# Mutating a minibinder against a nuclear transport factor 2 family protein

The target is a bacterial nuclear transport factor 2 family protein.

Target sequence: MTTIAVSRRNLLATGACTLFGAMTLPGPATATTLGRQNSTNEEVIRQWYAAWENKDLSTFNKLLADNFTFSSAAGDDHISKSTFKTQCWDTQVDFIAHIDLERITTGADDAFVKYLCHTRNGKSFRNIEYLRISNGKLESIECYFGAQSSFPSAVSKG

Starting minibinder sequence: MKYMVTIDVRDKETGEEFPLRFIVPEEVAKEENFDEAGELRRLFKDNPPSFFGFRPAFDLDDFEGDDLRATRRPLSDDE

A model of the two together, with the target as the first chain:
């Protein structure tokens, strides 16, 4: 009985390819395509927040769709890419020190991100953002935050 | 019409220089006695509305006050 080593290495092949028709099943290729798309979306997200840390306007412009909109708990409601650049990027990018991405949860065309942003004055704030992503670009961001900039406090015992 | 105000500051503790930027309405920008540093202190003290929910911990008195350079530019209609 040689099942242990063979079944661990060939679990998918043994389970999926026992029949000749298993090679025609769309699942492996479809799953690989969907998995690669989600990994690509996570790469876009990480590049997006890194652009803020690095003050990289070129990447900021590249990653935003032309029809991008931004909305926030501060009362922004589908503001344009150019308004977002002036009113958010220009007013904040030089004050941001770094951004800890605490959680990224991706779907095929969207994501939720919880992050802790550290500012140059030694303070921090935490937001949750809902991002829509299509063709490697951000179509929209919704930014959610509470009245207290650091709520909840940093996780102790992490 | 709105104006972008830029104030170049230097952190007295670290020596690091960087711009602080905020937006004011036209009536504020056109006041004969408009004090850019005073308006920045007011925004940080009373209502820091254009920052993503954070409150800066520094006081502008920690910067070299006579060195503060301020500039203004009008925003275009699509900004």
């Amino acid at each position: 009985m040689t099942t242990i080593a063979v079944s661990r290495r060939n679990l998918l092949a043994t389970g999926a390819c026992t029949l000749f028709g298993a090679m025609t099943l769309p699942g492996p290729a479809t799953a690989t395509t969907l998995g690669r798309q989600n990994s690509t979306n996570e790469e876009v997200i990480r590049q997006w927040y890194a652009a803020w840390e690095n003050k990289d306007l070129s990447t900021f412009n590249k990653l935003l769709a032309d029809n991008f909109t931004f909305s926030s708990a501060a009362g922004d409601d589908h503001i344009s890419k150019s308004t977002f650049k002036t009113q958010c990027w220009d007013t904040q990018v030089d004050f941001i020190a770094h951004i800890d991405l605490e959680r990224i949860t991706t779907g095929a065309d969207d994501a939720f991100v919880k992050y802790l942003c550290h500012t140059r004055n030694g303070k921090s704030f935490r937001n949750i953002e809902y991002l829509r992503i299509s063709n490697g670009k951000l179509e929209s961001i919704e930014c959610y935050f509470g009245a207290q900039s650091s709520f909840p406090s940093a996780v102790s015992k992490g | 019409m709105k104006y972008m105000v830029t104030i170049d500051v230097r952190d007295k503790e670290t020596g690091e220089e960087f711009p602080l930027r905020f937006i004011v309405p036209e009536e504020v920008a056109k006041e004969e006695n408009f004090d850019e540093a005073g308006e920045l202190r007011r925004l940080f003290k009373d209502n820091p509305p254009s920052f993503f929910g954070f409150r800066p911990a520094f006081d502008l008195d920690d910067f070299e006050g006579d060195d503060l350079r301020a500039t203004r530019r009008p925003l275009s209609d699509d900004e």

Every structure and outcome here comes from computation, and none from an assay.

## 1. E39A/D67N

With E39A/D67N, computed binding goes up relative to the starting design. Binder position 39 lies in the second helix and position 67 in a loop, and neither holds a steady contact with the target before or after. Yet the pose shifts: the binder's Asp11 gains a salt bridge to target Arg120, and its Asp62 hydrogen-bonds to and rests against target Asn121, which binder Phe58 leaves. Removing two negative charges may favor this seating indirectly, but local contacts do not explain it. This variant becomes the parent.

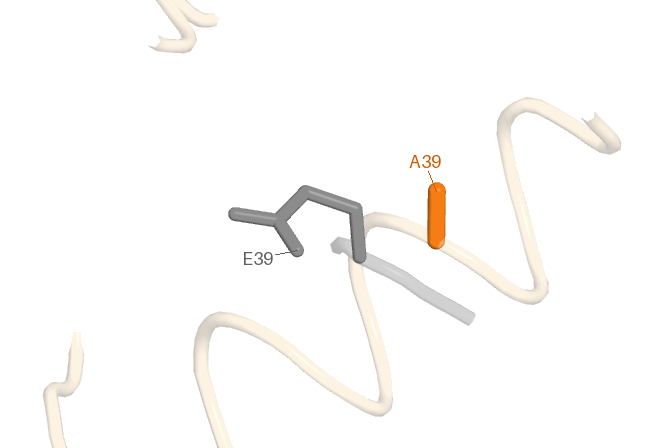
E39A, with the old side chain gray and the new one orange; target residues, blue in close-ups, are too distant to appear here. Here and below, any dashes link polar atoms that lie close in one sampled model; the description keeps to bonds found in a majority of the models.

## 2. D11I

D11I makes a better predicted binder. This position in the binder's first strand trades its salt bridge with target Arg120 for packing against target Asn121. As the pose adjusts, binder Phe18 settles onto target Phe95 and binder Phe63 comes off Arg120. The salt bridge is evidently dispensable, perhaps because an exposed ion pair gains little over contact with water, while isoleucine can bury nonpolar surface. D11I is carried forward in the new parent.

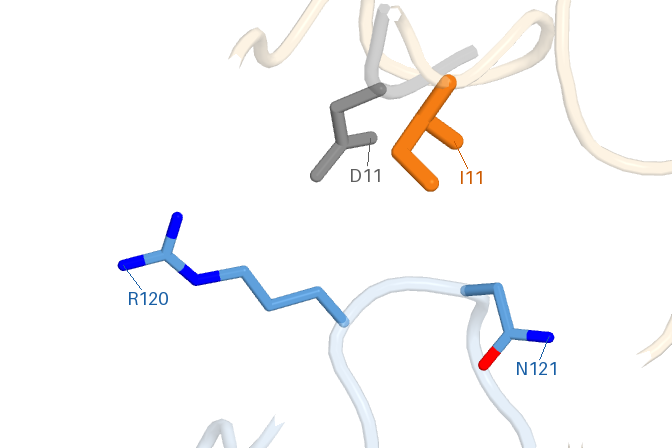
D11I beside target Arg120 and Asn121, with the old binder superposed on the new pose.

## 3. L20N

Computed binding goes down with L20N. In the parent, Leu20 on the second strand lies against target Phe95, whereas the asparagine only grazes target Thr91. Elsewhere, binder Ile11 moves from target Asn121 to Arg120, and binder Asp59 gains a salt bridge to target Lys123, without making up the loss. A polar amide is probably a poor substitute for leucine beside an aromatic ring, and the parent stays.

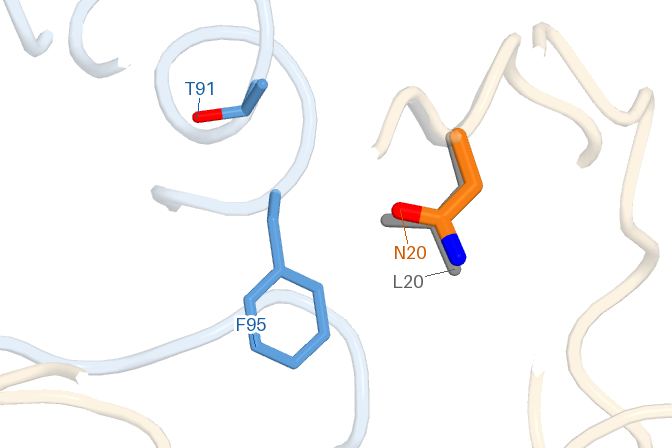
L20N with target Thr91 and Phe95.

## 4. E16H

The E16H variant is a far poorer predicted binder. Glu16, also on the binder's second strand, lies along target Arg120 and forms a salt bridge with it. Histidine keeps no steady contact, and the pose changes. Being mostly neutral, it is unlikely to replace a carboxylate opposite a guanidinium group. This ion pair seems to matter much more than the one Asp11 made with the same arginine.

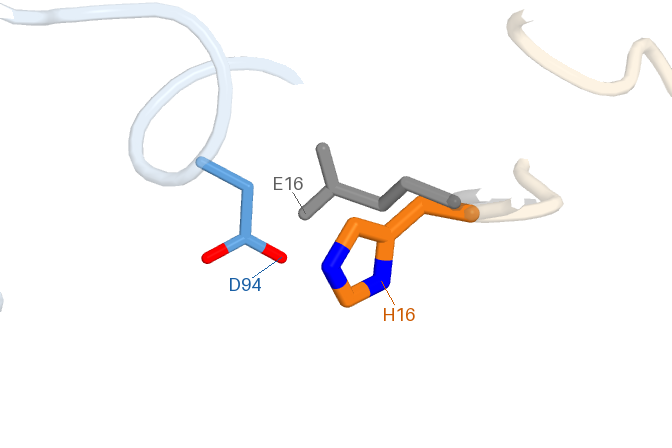
E16H with target Asp94, the old binder overlaid on the new pose.

## 5. E16M/D59G

E16M/D59G sends computed binding sharply down. The binder's Met16 still lies against target Arg120 but cannot form the salt bridge. In the binder loop, Gly59 loses the light touch that aspartate had on target Asn121 and Lys123. The pose shifts, bringing binder Phe51 against target Gln92. Taken with E16H, this suggests that position 16 needs charge as well as packing, although a more flexible loop could share the blame.

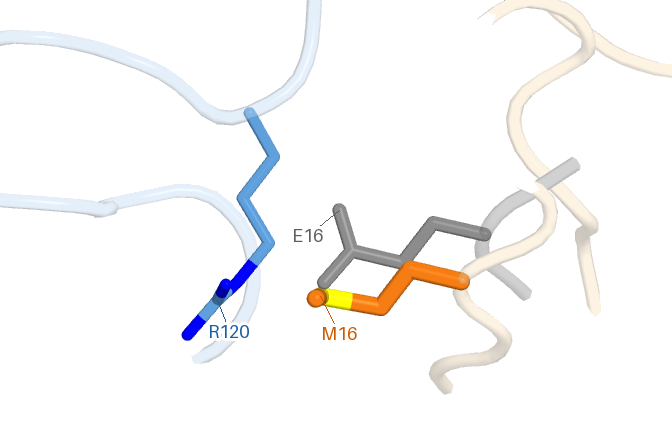
E16M next to target Arg120.

## 6. F52L/F58Y

Computed binding is essentially unchanged by F52L/F58Y. Both are binder loop positions. The parent's Phe52 makes a backbone hydrogen bond to target Gln92, while Leu52, in a shifted pose, leans on target Phe145. Tyr58 meets target Phe95 as phenylalanine did, so the added hydroxyl appears tolerable, and binder Asp59 gains packing and a salt bridge with target Lys123. These exchanges bring no net advantage and are not kept.

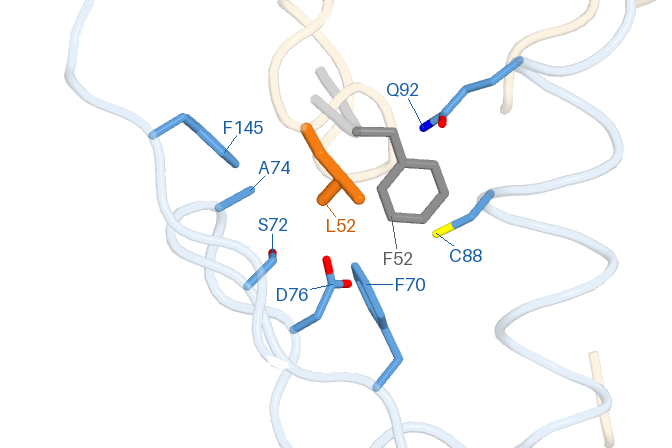
F52L among target Phe70, Ser72, Ala74, Asp76, Cys88, Gln92 and Phe145.

## 7. F52Q/F63Q

F52Q/F63Q gives a much poorer predicted binder. In the parent, Phe52 has its backbone bond to target Gln92, and loop residue Phe63 just brushes target Phe95 and Asn121. The variant cannot be placed reliably on the target, so its contacts are unknown. Replacing two aromatic rings with amides may undermine the loop's own hydrophobic packing, but their effects cannot be separated.

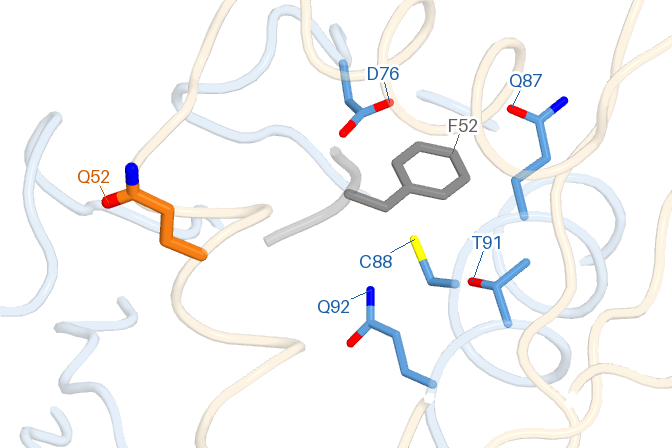
F52Q superposed on the parent's pose, with target Asp76, Gln87, Cys88, Thr91 and Gln92.

## 8. M4K/D62S

With M4K/D62S, computed binding drops steeply. The parent's Met4, on the first strand, rests on target Thr86 and Thr91. Its loop residue Asp62 packs against and hydrogen-bonds to target Asn121, and pairs with target Lys123. Again no trustworthy pose emerges. Lysine brings a charge where methionine offered nonpolar packing, and serine removes the charge facing Lys123, so either could be responsible.

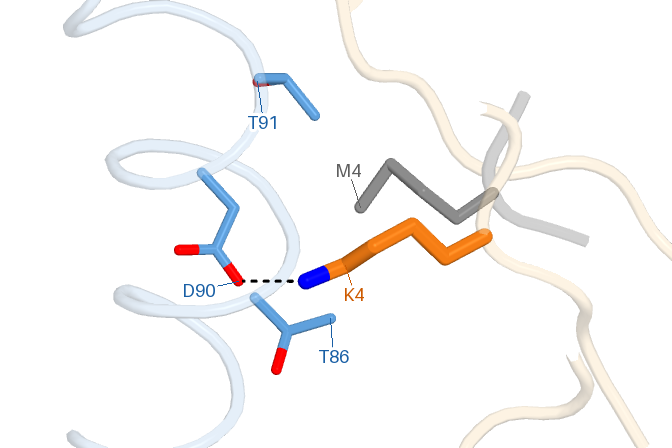
M4K with target Thr86, Asp90 and Thr91.

## 9. R55L/D62Y

The R55L/D62Y variant is a far poorer predicted binder than the parent. Binder loop position 55 has no steady target contact as arginine or leucine. Tyr62 loses everything aspartate had with target Asn121 and Lys123, and in the altered pose binder Ile11 also leaves Asn121. The visible damage centers on position 62, where a bulky neutral ring seems ill suited, though an indirect effect of R55L remains possible.

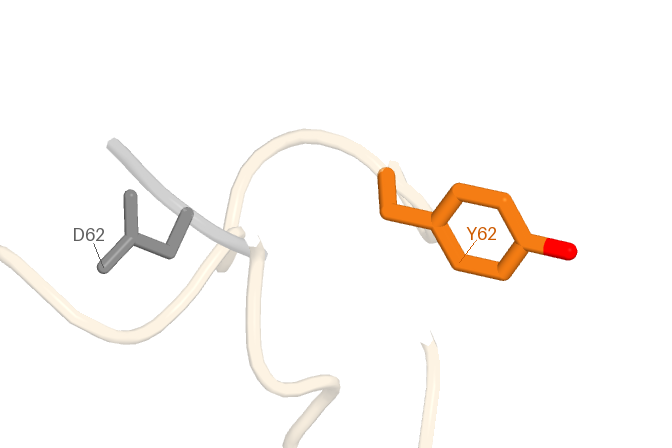
D62Y, with the old binder overlaid on the new pose and no target residue near enough to draw.

## 10. F18I/F52L

F18I/F52L leaves computed binding about where it was. Phe18, on the binder's second strand, spans target Asp94, Phe95 and Arg120, and the smaller isoleucine retains only Phe95. Binder Leu52 merely skims target Gln92, while binder Ile11 picks up Arg120. Hydrophobic cover for Phe95 may be the main job of position 18, with Ile11 perhaps compensating for the rest. The parent is retained.

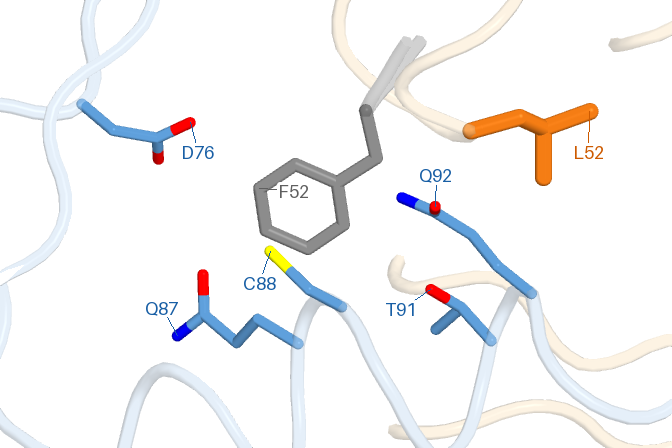
F52L with target Asp76, Gln87, Cys88, Thr91 and Gln92.

## 11. I23L/D62F

I23L/D62F yields a poorer predicted binder. On the second strand, Leu23 keeps isoleucine's contacts with target Gln87 and Thr91. Binder Phe62 lies against target Arg120 and Asn121, but the hydrogen bond and the salt bridge to target Lys123 are gone. The pose moves so that binder Lys2, Leu75 and Glu79 engage Gln87, while Ile11 loses Asn121. The added contacts apparently cannot replace the polar bonds of Asp62, although I23L is not tested alone.

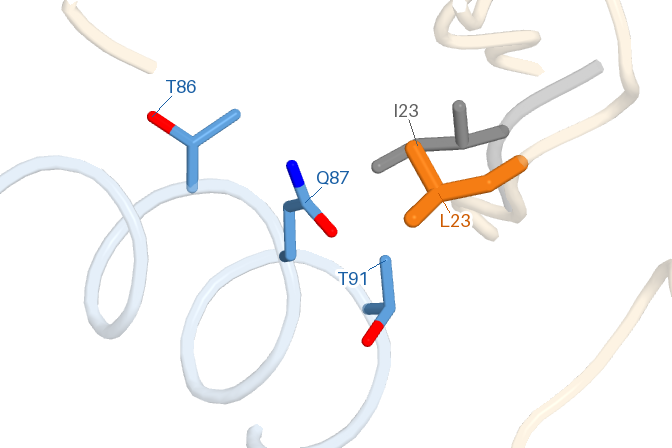
I23L beside target Thr86, Gln87 and Thr91.

## 12. F52K/F54E

Computed binding falls with F52K/F54E. The parent's Phe54 sits against target Gln92 and Phe95, and Phe52 in the same loop makes its backbone bond to Gln92. Neither charged replacement holds a steady contact, and the binder shifts. This partly aromatic surface probably offers too little in return for stripping water from charged groups.

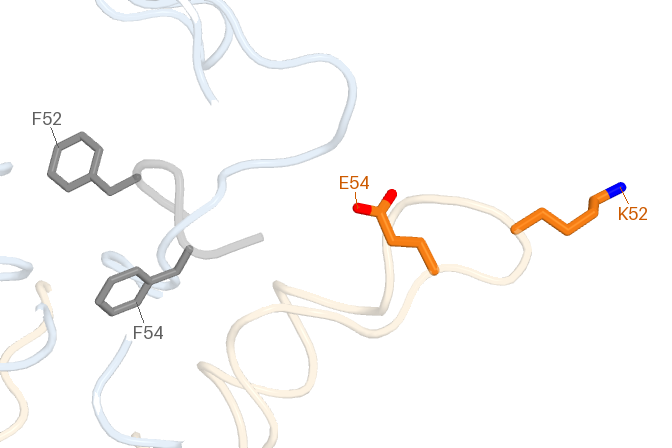
F52K/F54E, with the old binder superposed on the new pose and no target residue within drawing range.

## 13. K2N/D62R

K2N/D62R is a much poorer predicted binder. Asn2, on the first strand, gives up lysine's marginal contact with target Gln87. Binder Arg62 hydrogen-bonds to the backbone of target Asn121 but loses the salt bridge to target Lys123, which it would be expected to repel. The pose shifts, and binder Ile11 comes off Asn121. Serine, tyrosine, phenylalanine and arginine at position 62 all accompany losses, which argues for aspartate even though each comes with a second mutation.

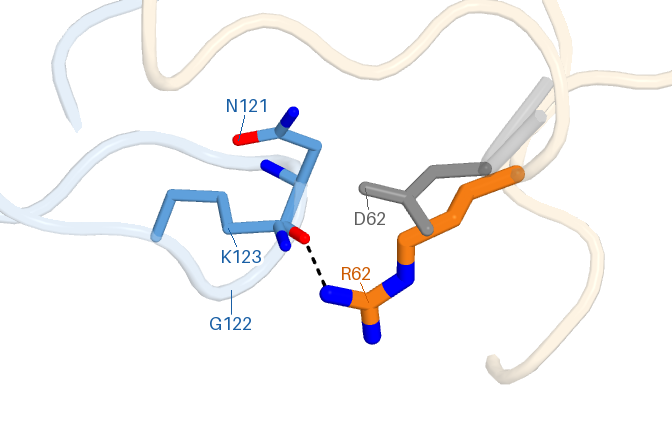
D62R with target Asn121, Gly122 and Lys123.

## 14. R55K/E79H

Computed binding goes down a long way with R55K/E79H. Binder position 55 still makes no steady contact. Glu79, the binder's last residue, has a backbone hydrogen bond to target Thr83, and both hydrogen-bonds to and lies against target Thr86. Histidine keeps none of this. Binder Asp78 also loses its backbone bond to target Ser82, and binder Ile23 replaces Met4 on Thr86. Release of the tail from this target helix looks a likelier cause than the conservative R55K.

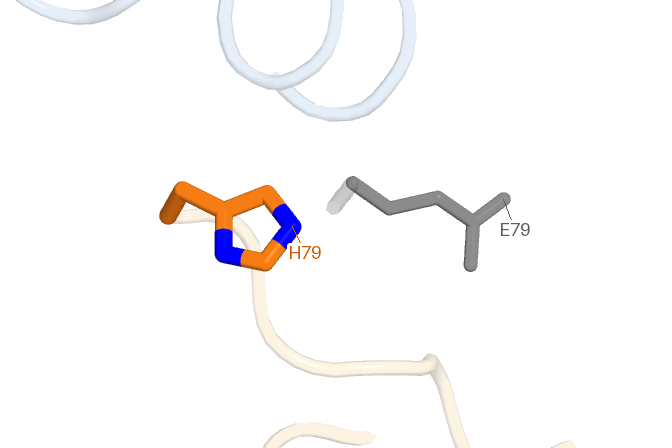
E79H, with the old binder overlaid on the new pose and no target residue close enough to show.

## 15. E79D

On its own, E79D makes a poorer predicted binder. Aspartate keeps the charge but is one methylene shorter, and it scarcely reaches target Thr83 and Thr86. The pose shifts, binder Asp78 again lets go of target Ser82, and binder Met4 again cedes Thr86 to Ile23. Negative charge alone is therefore insufficient, and glutamate's reach probably helps seat the whole tail.

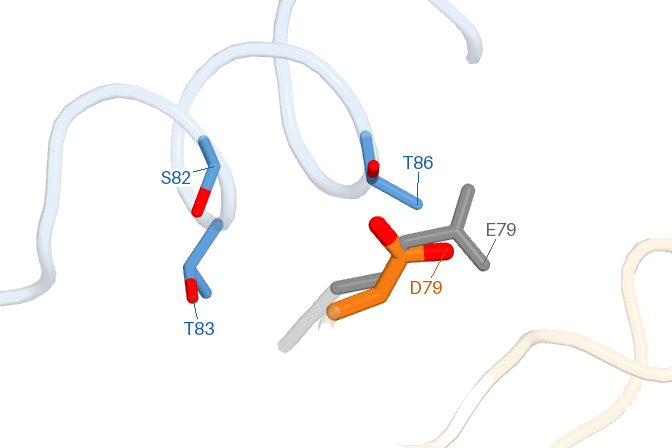
E79D with target Ser82, Thr83 and Thr86.

## 16. P48N/R55K

With P48N/R55K, computed binding goes up. Neither binder loop position contacts the target steadily, before or after. In the shifted pose, however, binder Phe54 gains target Ile96 and Thr119, and binder Pro56 meets target Phe125. Removing proline may free the backbone to seat these hydrophobic residues more fully, but neither mutation is isolated. The presence of R55K here also supports blaming E79H for the earlier loss. Both mutations are kept.

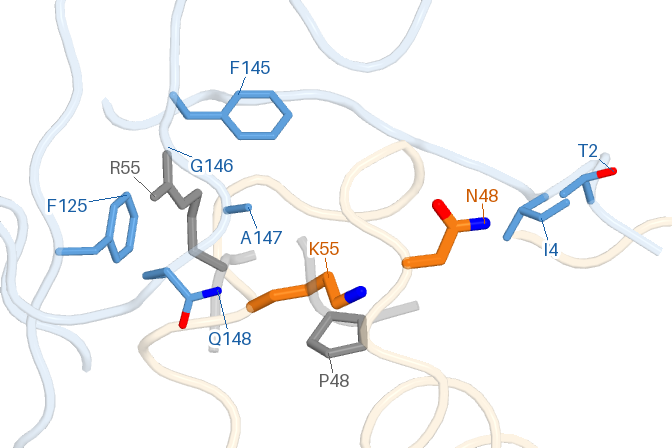
P48N/R55K with target residues including Phe125, Phe145 and Gln148.

## What the target wants from a binder

The best design is variant 16, carrying D11I/E39A/P48N/R55K/D67N. It is a far better predicted binder than the start, with a confidently modelled interface.

Final sequence: MKYMVTIDVRIKETGEEFPLRFIVPEEVAKEENFDEAGALRRLFKDNNPSFFGFKPAFDLDDFEGDNLRATRRPLSDDE

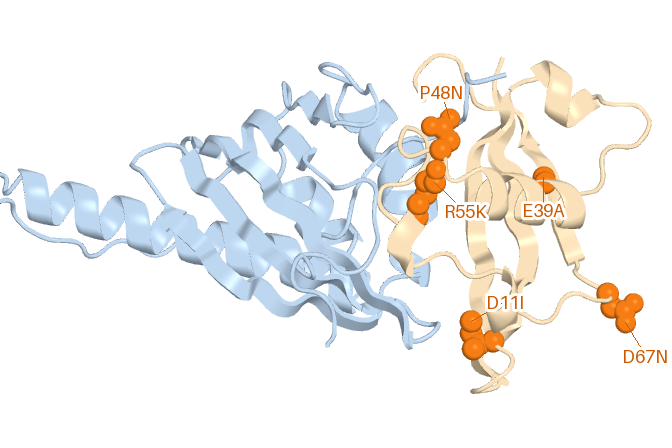
The final complex, with the target pale blue, the binder pale orange and side chains that differ from the start as orange spheres.

The predictions favor a hydrophobic center around target Phe95, supplied by binder Phe18, Leu20, Phe54, Phe58 and Phe63, with Phe54, Pro56 and Ala57 extending onto target Phe125. Binder Met4 and Ile23 cover the helical surface at target Thr86, Gln87 and Thr91. Variants with similarly hydrophobic or aromatic residues at binder positions 18, 52 and 58 hold level, while those with polar or charged residues at 4, 20, 52, 54 or 63 fare worse, though only position 20 is tested alone.

Around that center, the predictions favor well-placed acids on the binder: Glu16 for target Arg120, Asp62 for target Asn121 and Lys123, and Glu79 for target Thr83 and Thr86. They argue against neutralizing or reversing these charges, or shortening Glu79. The final model also pairs binder Arg21 with target Asp94, and binder Asp59 with Lys123. At binder position 11, by contrast, isoleucine is preferred to an acid.

The other retained mutations make no steady target contact themselves. The predictions thus favor preserving the hydrophobic center and its acidic anchors while varying positions outside the interface, which may change how the binder sits.